# Antibody Fv variants against the flagellar protein FliS

The target was the flagellar biosynthesis protein FliS from Lachnospiraceae.

Target sequence: MIYDKYKEDTIYSMTPVELLLLLYDECMKDLRKADIALQDQDNTAFEEYIGKALKIIRYLIKTLDMSVPISKDLRRLYDYLIYDLSKIRAGGNRKADEIPKLIEIIQNLRDGFEGASMQVKDEHIVQTASVVG

Starting Fv, with heavy chain (HC) and light chain (LC) each numbered sequentially: VH: QITLKESGPTLVKPTQTLTLTCTFSGFSLSDPTAKVSWIRQPPGKALEWLASIGALIYKHNNPSLKSRLTVTKDTSKNQVVLTMTNMDPVDTATYYCARLERVSGRSLLFTIWGQGTLVTVSS VL: DIQMTQSPSSLSTSVGDRVTITCRASQDISNYLAWYQQKPGKAPKLLIYAADNLESGVASRFSGSGSGTDFTFTISSLQPEDVATYFCQQGDRYPITFGQGTKLEIK

Nothing was measured in the lab; all structures and effects on binding were computed by a model.

## 1. HC Arg106Asn

With HC Arg106Asn, predicted binding deteriorated versus the starting design, which remained the lead. This CDR-H3 arginine had only grazed target Gln107, and the asparagine variant could not be placed reliably. The positive charge may have suited a target surface with acidic residues nearby, but so faint a contact explained little.

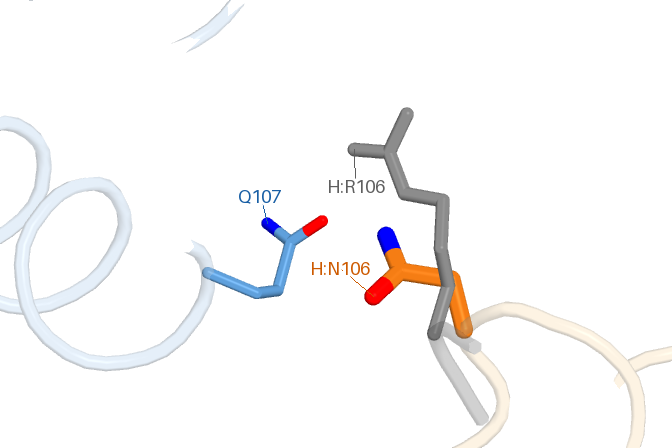
HC Arg106Asn is shown with target Gln107, the old side chain in gray, the new one in orange and the target in blue. The close-ups each come from a single predicted structure, whose polar contacts are dashed; some don't hold up in repeat predictions, and the text doesn't count them.

## 2. HC Gly105Pro + Arg106Asp

HC Gly105Pro + Arg106Asp, applied to the starting design, yielded a looser predicted binder. HC Gly105 had made no lasting contact, HC Arg106 had brushed target Gln107, and the new binding geometry was uncertain. Removing the arginine had again coincided with a loss, although the proline's share could not be separated out.

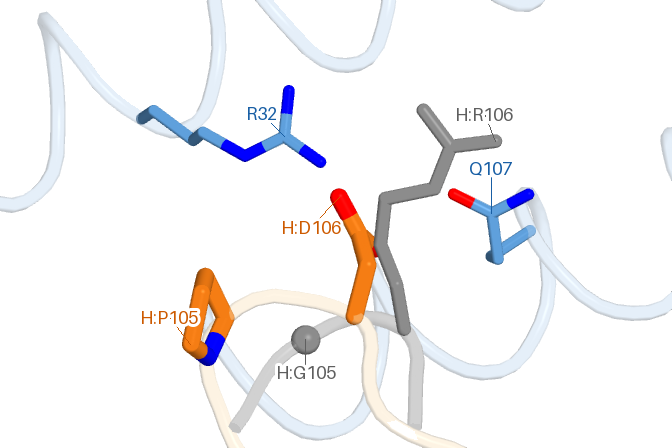
HC Gly105Pro + Arg106Asp is shown with target Arg32 and Gln107.

## 3. HC Lys35Ser + Tyr58Gly

The modelled interaction between FliS and the HC Lys35Ser + Tyr58Gly variant suffered. HC Lys35 in CDR-H1 had formed a salt bridge with target Glu104 and leaned on Asn108, while HC Tyr58 in CDR-H2 had covered target Asn108, Asp111 and Gly112. No dependable pose emerged. Serine lacks the charge and reach for that bridge, and glycine has no side chain to pack, so either swap could have been responsible.

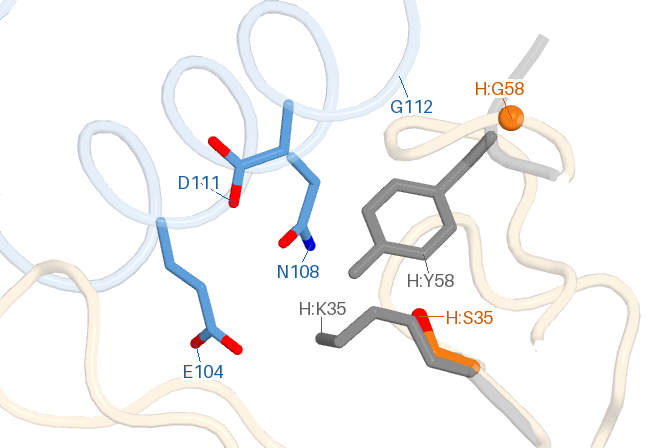
HC Lys35Ser + Tyr58Gly is overlaid on the earlier design's pose, with target Glu104, Asn108, Asp111 and Gly112.

## 4. HC Ile57Leu

Under HC Ile57Leu, predicted affinity moved downward from the starting design. The CDR-H2 isoleucine had sat against a nonpolar patch formed by target Ile70, Gly112 and Phe113, whereas the leucine's placement was unclear. Leucine is about as hydrophobic but branches one carbon farther out, which suggested that shape mattered here.

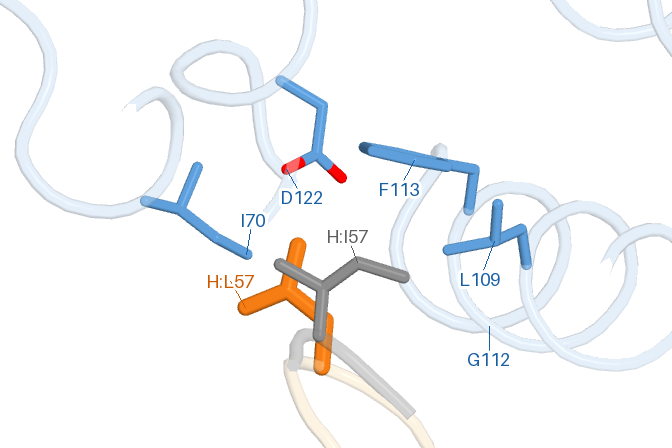
HC Ile57Leu is shown with target Ile70, Leu109, Gly112, Phe113 and Asp122.

## 5. LC Tyr94His

With LC Tyr94His, predicted binding improved over the starting design, and this variant became the current lead. Neither tyrosine nor histidine at this CDR-L3 position touched FliS consistently, so the contacts did not explain the gain. The smaller ring might have influenced how neighbouring loops sat.

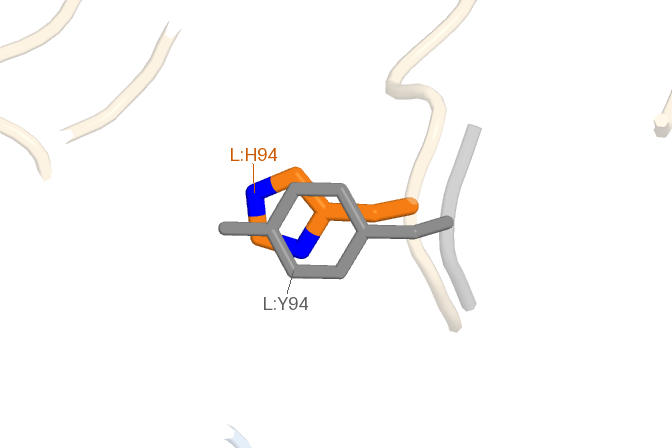
LC Tyr94His is shown with no target residue close enough to be drawn.

## 6. HC Gly105Pro + Ser107Phe

HC Gly105Pro + Ser107Phe, added to the current lead, yielded a tighter predicted binder, and both swaps were carried forward. Neither original CDR-H3 residue had engaged FliS steadily. The proline just reached target Gln107, and the phenylalanine found no regular partner on the target.

Proline restricts the backbone, so a better-organized loop was one possible reason. However, the same proline had appeared in the unfavorable variant 2, and neither swap was tested alone, so the credit belonged to the pair.

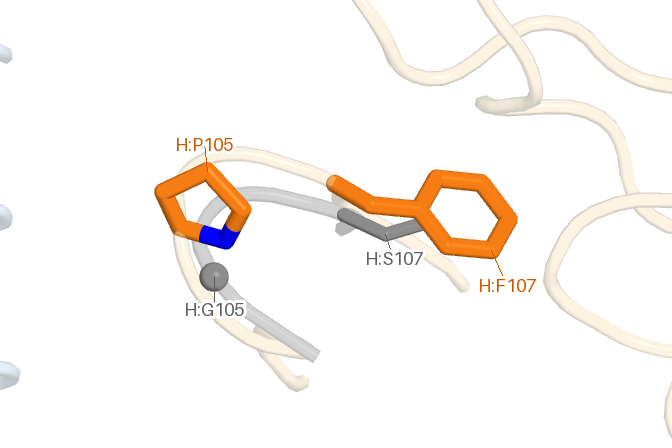
HC Gly105Pro + Ser107Phe is shown with no target residue near enough to appear.

## 7. HC Arg102Glu + Arg106Lys

The computed interaction between FliS and the HC Arg102Glu + Arg106Lys variant suffered badly. HC Arg102 in CDR-H3 had lain along target Glu104 and Gln107, hydrogen-bonded to Asn108 and formed a salt bridge with Asp111. HC Arg106 had merely skimmed target Gln107.

The variant gave no trustworthy pose. A glutamate between acidic target residues would be expected to meet repulsion, making it the likelier cause, though the lysine may have contributed.

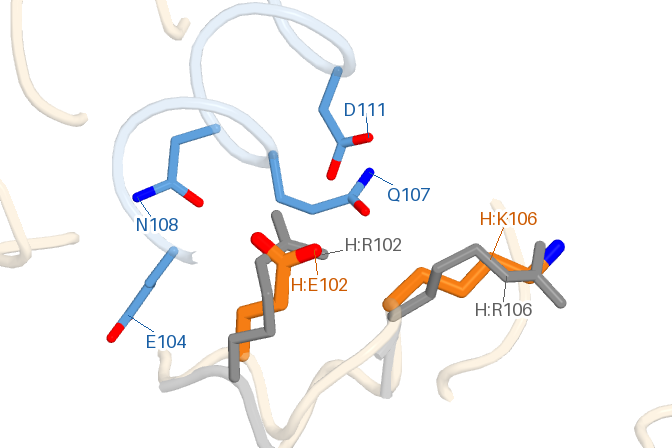
HC Arg102Glu + Arg106Lys is overlaid on the earlier design's pose, with target Glu104, Gln107, Asn108 and Asp111.

## 8. HC Arg102Lys

Under HC Arg102Lys, predicted affinity fell far below that of the current lead. The model could not settle on a bound arrangement, even with the positive charge preserved. Arginine's flat guanidinium group can donate hydrogen bonds in several directions, and lysine's compact amine probably could not engage target Asn108 and Asp111 in the same way.

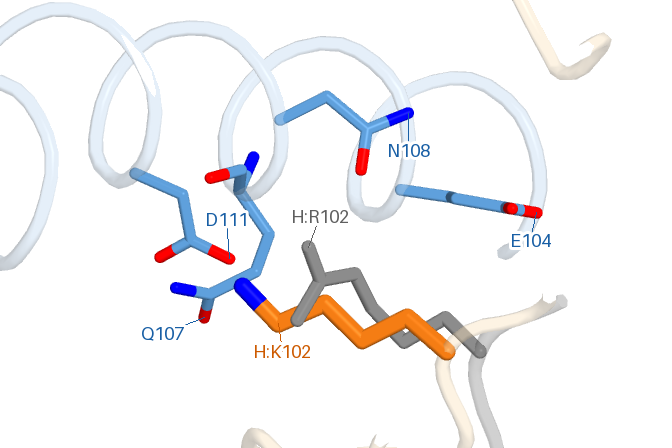
HC Arg102Lys is superimposed on the earlier design's pose, with target Glu104, Gln107, Asn108 and Asp111.

## 9. HC Tyr58Thr

With HC Tyr58Thr, predicted binding deteriorated sharply versus the current lead. The tyrosine had rested on target Asn108 and Asp111, and the threonine could not be positioned with confidence. Unlike variant 3, this swap isolated the position, suggesting that a short side chain could not replace the broad ring even with a hydroxyl of its own.

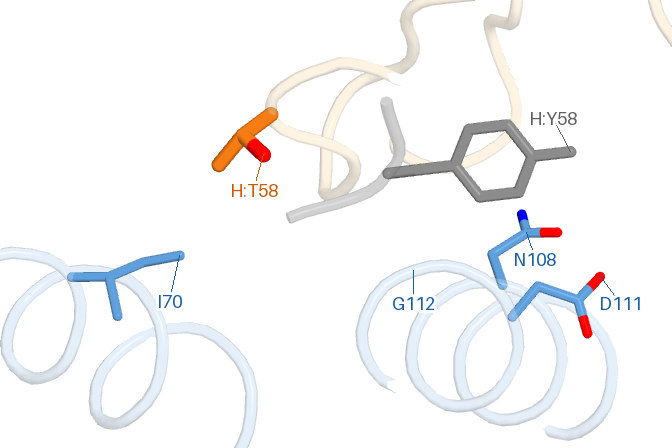
HC Tyr58Thr is overlaid on the earlier design's pose, with target Ile70, Asn108, Asp111 and Gly112.

## 10. HC His60Tyr

HC His60Tyr, applied to the current lead, yielded a much looser predicted binder. The CDR-H2 histidine had packed against target Asp111 and hydrogen-bonded to its backbone. Tyrosine kept that bond but packed against target Gly115 instead, while HC Pro32 picked up target Leu77. These contacts did not account for so large a loss, though the longer side chain may have fitted awkwardly against the helix.

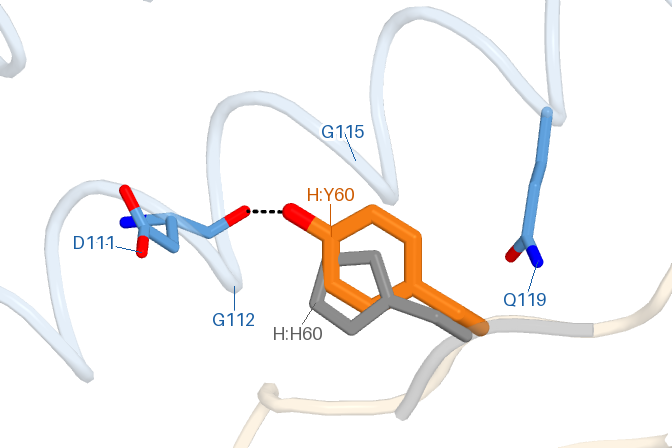
HC His60Tyr is shown with target Asp111, Gly112, Gly115 and Gln119.

## 11. HC Tyr58Arg + Arg102Leu

The modelled interaction between FliS and the HC Tyr58Arg + Arg102Leu variant suffered heavily. Both original residues had contacted target Asn108 and Asp111, and their replacements had no reliable placement. Leucine could supply neither the hydrogen bond nor the salt bridge of HC Arg102, and an arginine at HC position 58 evidently did not make up for them. The cost of each swap remained unknown.

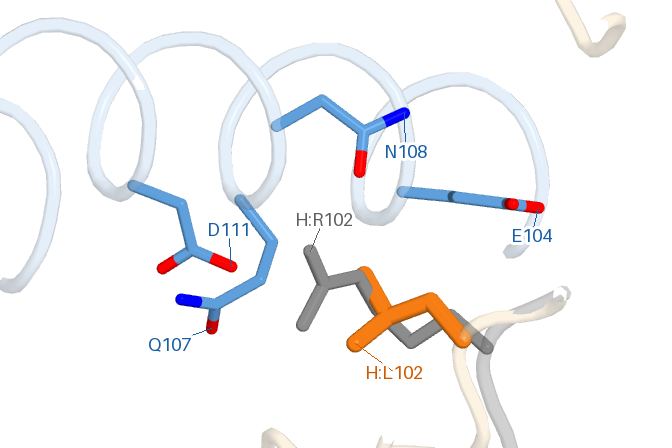
The HC Arg102Leu swap is overlaid on the earlier design's pose, with target Glu104, Gln107, Asn108 and Asp111.

## 12. HC Ile57Leu

Under HC Ile57Leu, this time made in the current lead, predicted affinity dropped steeply. Here the isoleucine had touched target Ala116 as well as Ile70, Gly112 and Phe113, and leucine again left the pose uncertain. A loss in both backgrounds strengthened the inference that this patch preferred isoleucine's shape.

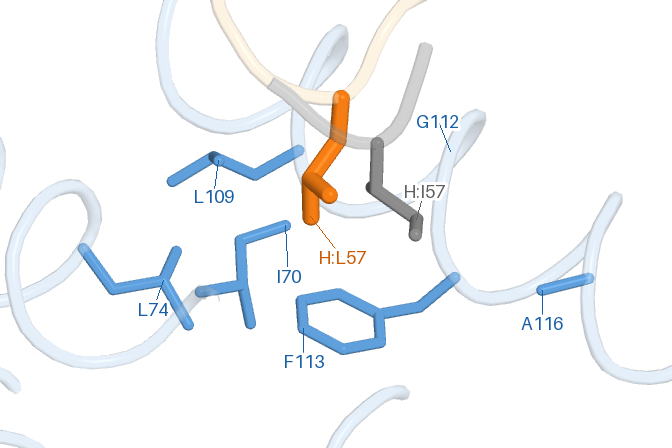
HC Ile57Leu is shown with target Ile70, Leu74, Leu109, Gly112, Phe113 and Ala116.

## 13. HC His60Phe

With HC His60Phe, predicted binding improved over the current lead, and the swap was kept. Phenylalanine gave up the hydrogen bond to the backbone of target Asp111 but still packed against that residue, and HC Pro32 gained contact with target Leu77.

The tyrosine variant had gained the same Leu77 contact and retained the hydrogen bond, yet fared far worse, so neither feature explained the ranking. More plausibly, the site favored a nonpolar ring resting on target Asp111 and accommodated tyrosine's extra hydroxyl poorly.

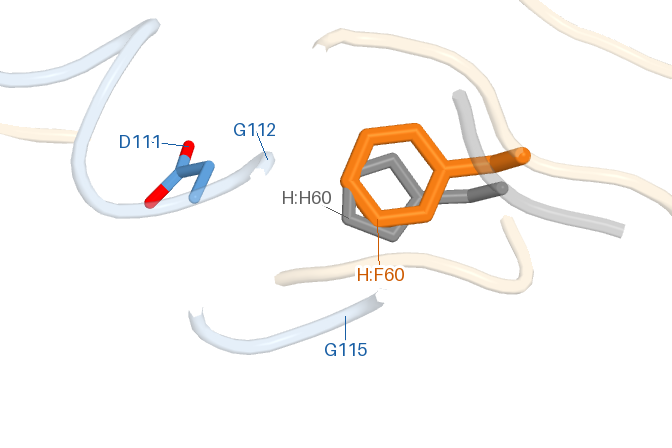
HC His60Phe is shown with target Asp111, Gly112 and Gly115.

## 14. HC Lys35Ile

HC Lys35Ile, applied to the new lead, yielded a looser predicted binder. The salt bridge to target Glu104 disappeared, and packing against target Asn108 dwindled to a light touch. HC Phe60 gained contact with target Gly115, but this apparently did not offset putting a shorter, uncharged side chain opposite a polar surface.

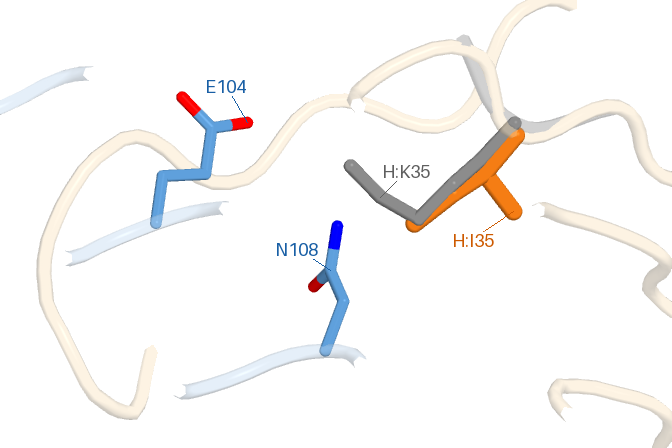
HC Lys35Ile is shown with target Glu104 and Asn108.

## 15. HC Thr33Glu

The computed interaction between FliS and the HC Thr33Glu variant suffered greatly. The CDR-H1 threonine had nestled against target Lys101, Glu104 and Ile105, whereas glutamate retained only Lys101. The salt bridge from HC Asp31 to target Lys101 was also lost. The longer, acidic side chain was perhaps repelled by target Glu104 and disturbed its neighbour's pairing.

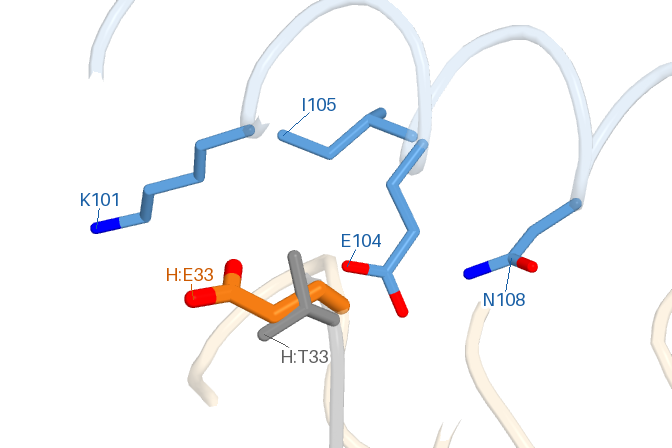
HC Thr33Glu is shown with target Lys101, Glu104, Ile105 and Asn108.

## 16. HC Tyr58His

Under HC Tyr58His, predicted affinity moved sharply downward from the current lead. Histidine traded the tyrosine's packing against target Asn108 and Asp111 for a hydrogen bond to the Asn108 backbone, and HC Leu56 gained contact with target Leu109. As with threonine, the likely cost was the surface that the larger ring had covered.

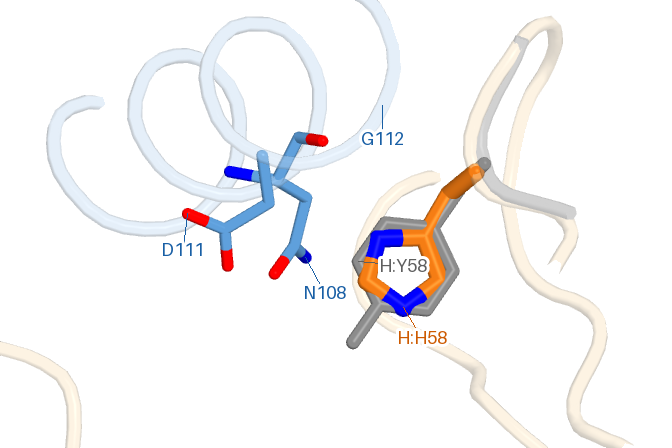
HC Tyr58His is shown with target Asn108, Asp111 and Gly112.

## The overall best design and what the predictions favored

The best design was variant 13, carrying LC Tyr94His and HC His60Phe + Gly105Pro + Ser107Phe. It was predicted to bind far better than the starting design, and its interface was modelled with confidence.

Final sequences: VH: QITLKESGPTLVKPTQTLTLTCTFSGFSLSDPTAKVSWIRQPPGKALEWLASIGALIYKFNNPSLKSRLTVTKDTSKNQVVLTMTNMDPVDTATYYCARLERVSPRFLLFTIWGQGTLVTVSS VL: DIQMTQSPSSLSTSVGDRVTITCRASQDISNYLAWYQQKPGKAPKLLIYAADNLESGVASRFSGSGSGTDFTFTISSLQPEDVATYFCQQGDRHPITFGQGTKLEIK

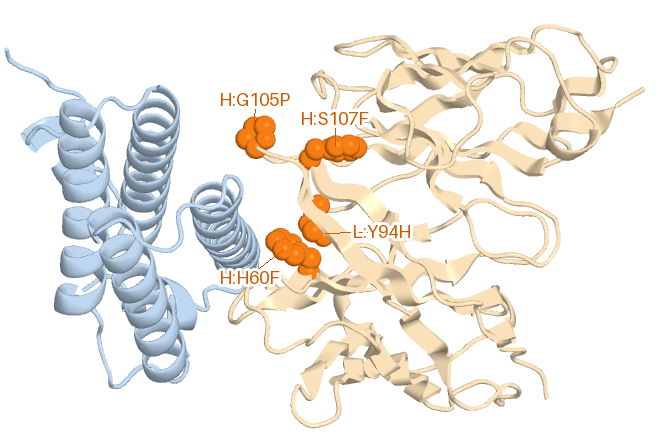
The whole final complex is shown with FliS in pale blue, the binder in pale orange and the side chains that differ from the start as orange spheres.

The predictions favored a heavy-chain interface that met the acidic face of a FliS helix with positive charges: arginine specifically at HC 102 for target Asn108 and Asp111, and lysine at HC 35 for target Glu104. Beside them, a compact, neutral threonine suited HC 33, with HC Asp31 paired to target Lys101.

They also favored closely matched packing: isoleucine at HC 57 on the patch around target Phe113, tyrosine at HC 58 and phenylalanine at HC 60. HC Pro32 and Leu56 added nonpolar contact around target Leu77 but were never varied. The retained LC 94 swap and the HC 105 and 107 pair helped in the model despite little direct contact.

The predictions argued against acidic residues at HC 33 or 102, smaller residues at HC 58, tyrosine at HC 60 and replacing HC Arg106. Even conservative swaps, such as lysine at HC 102 or leucine at HC 57, were predicted to be costly.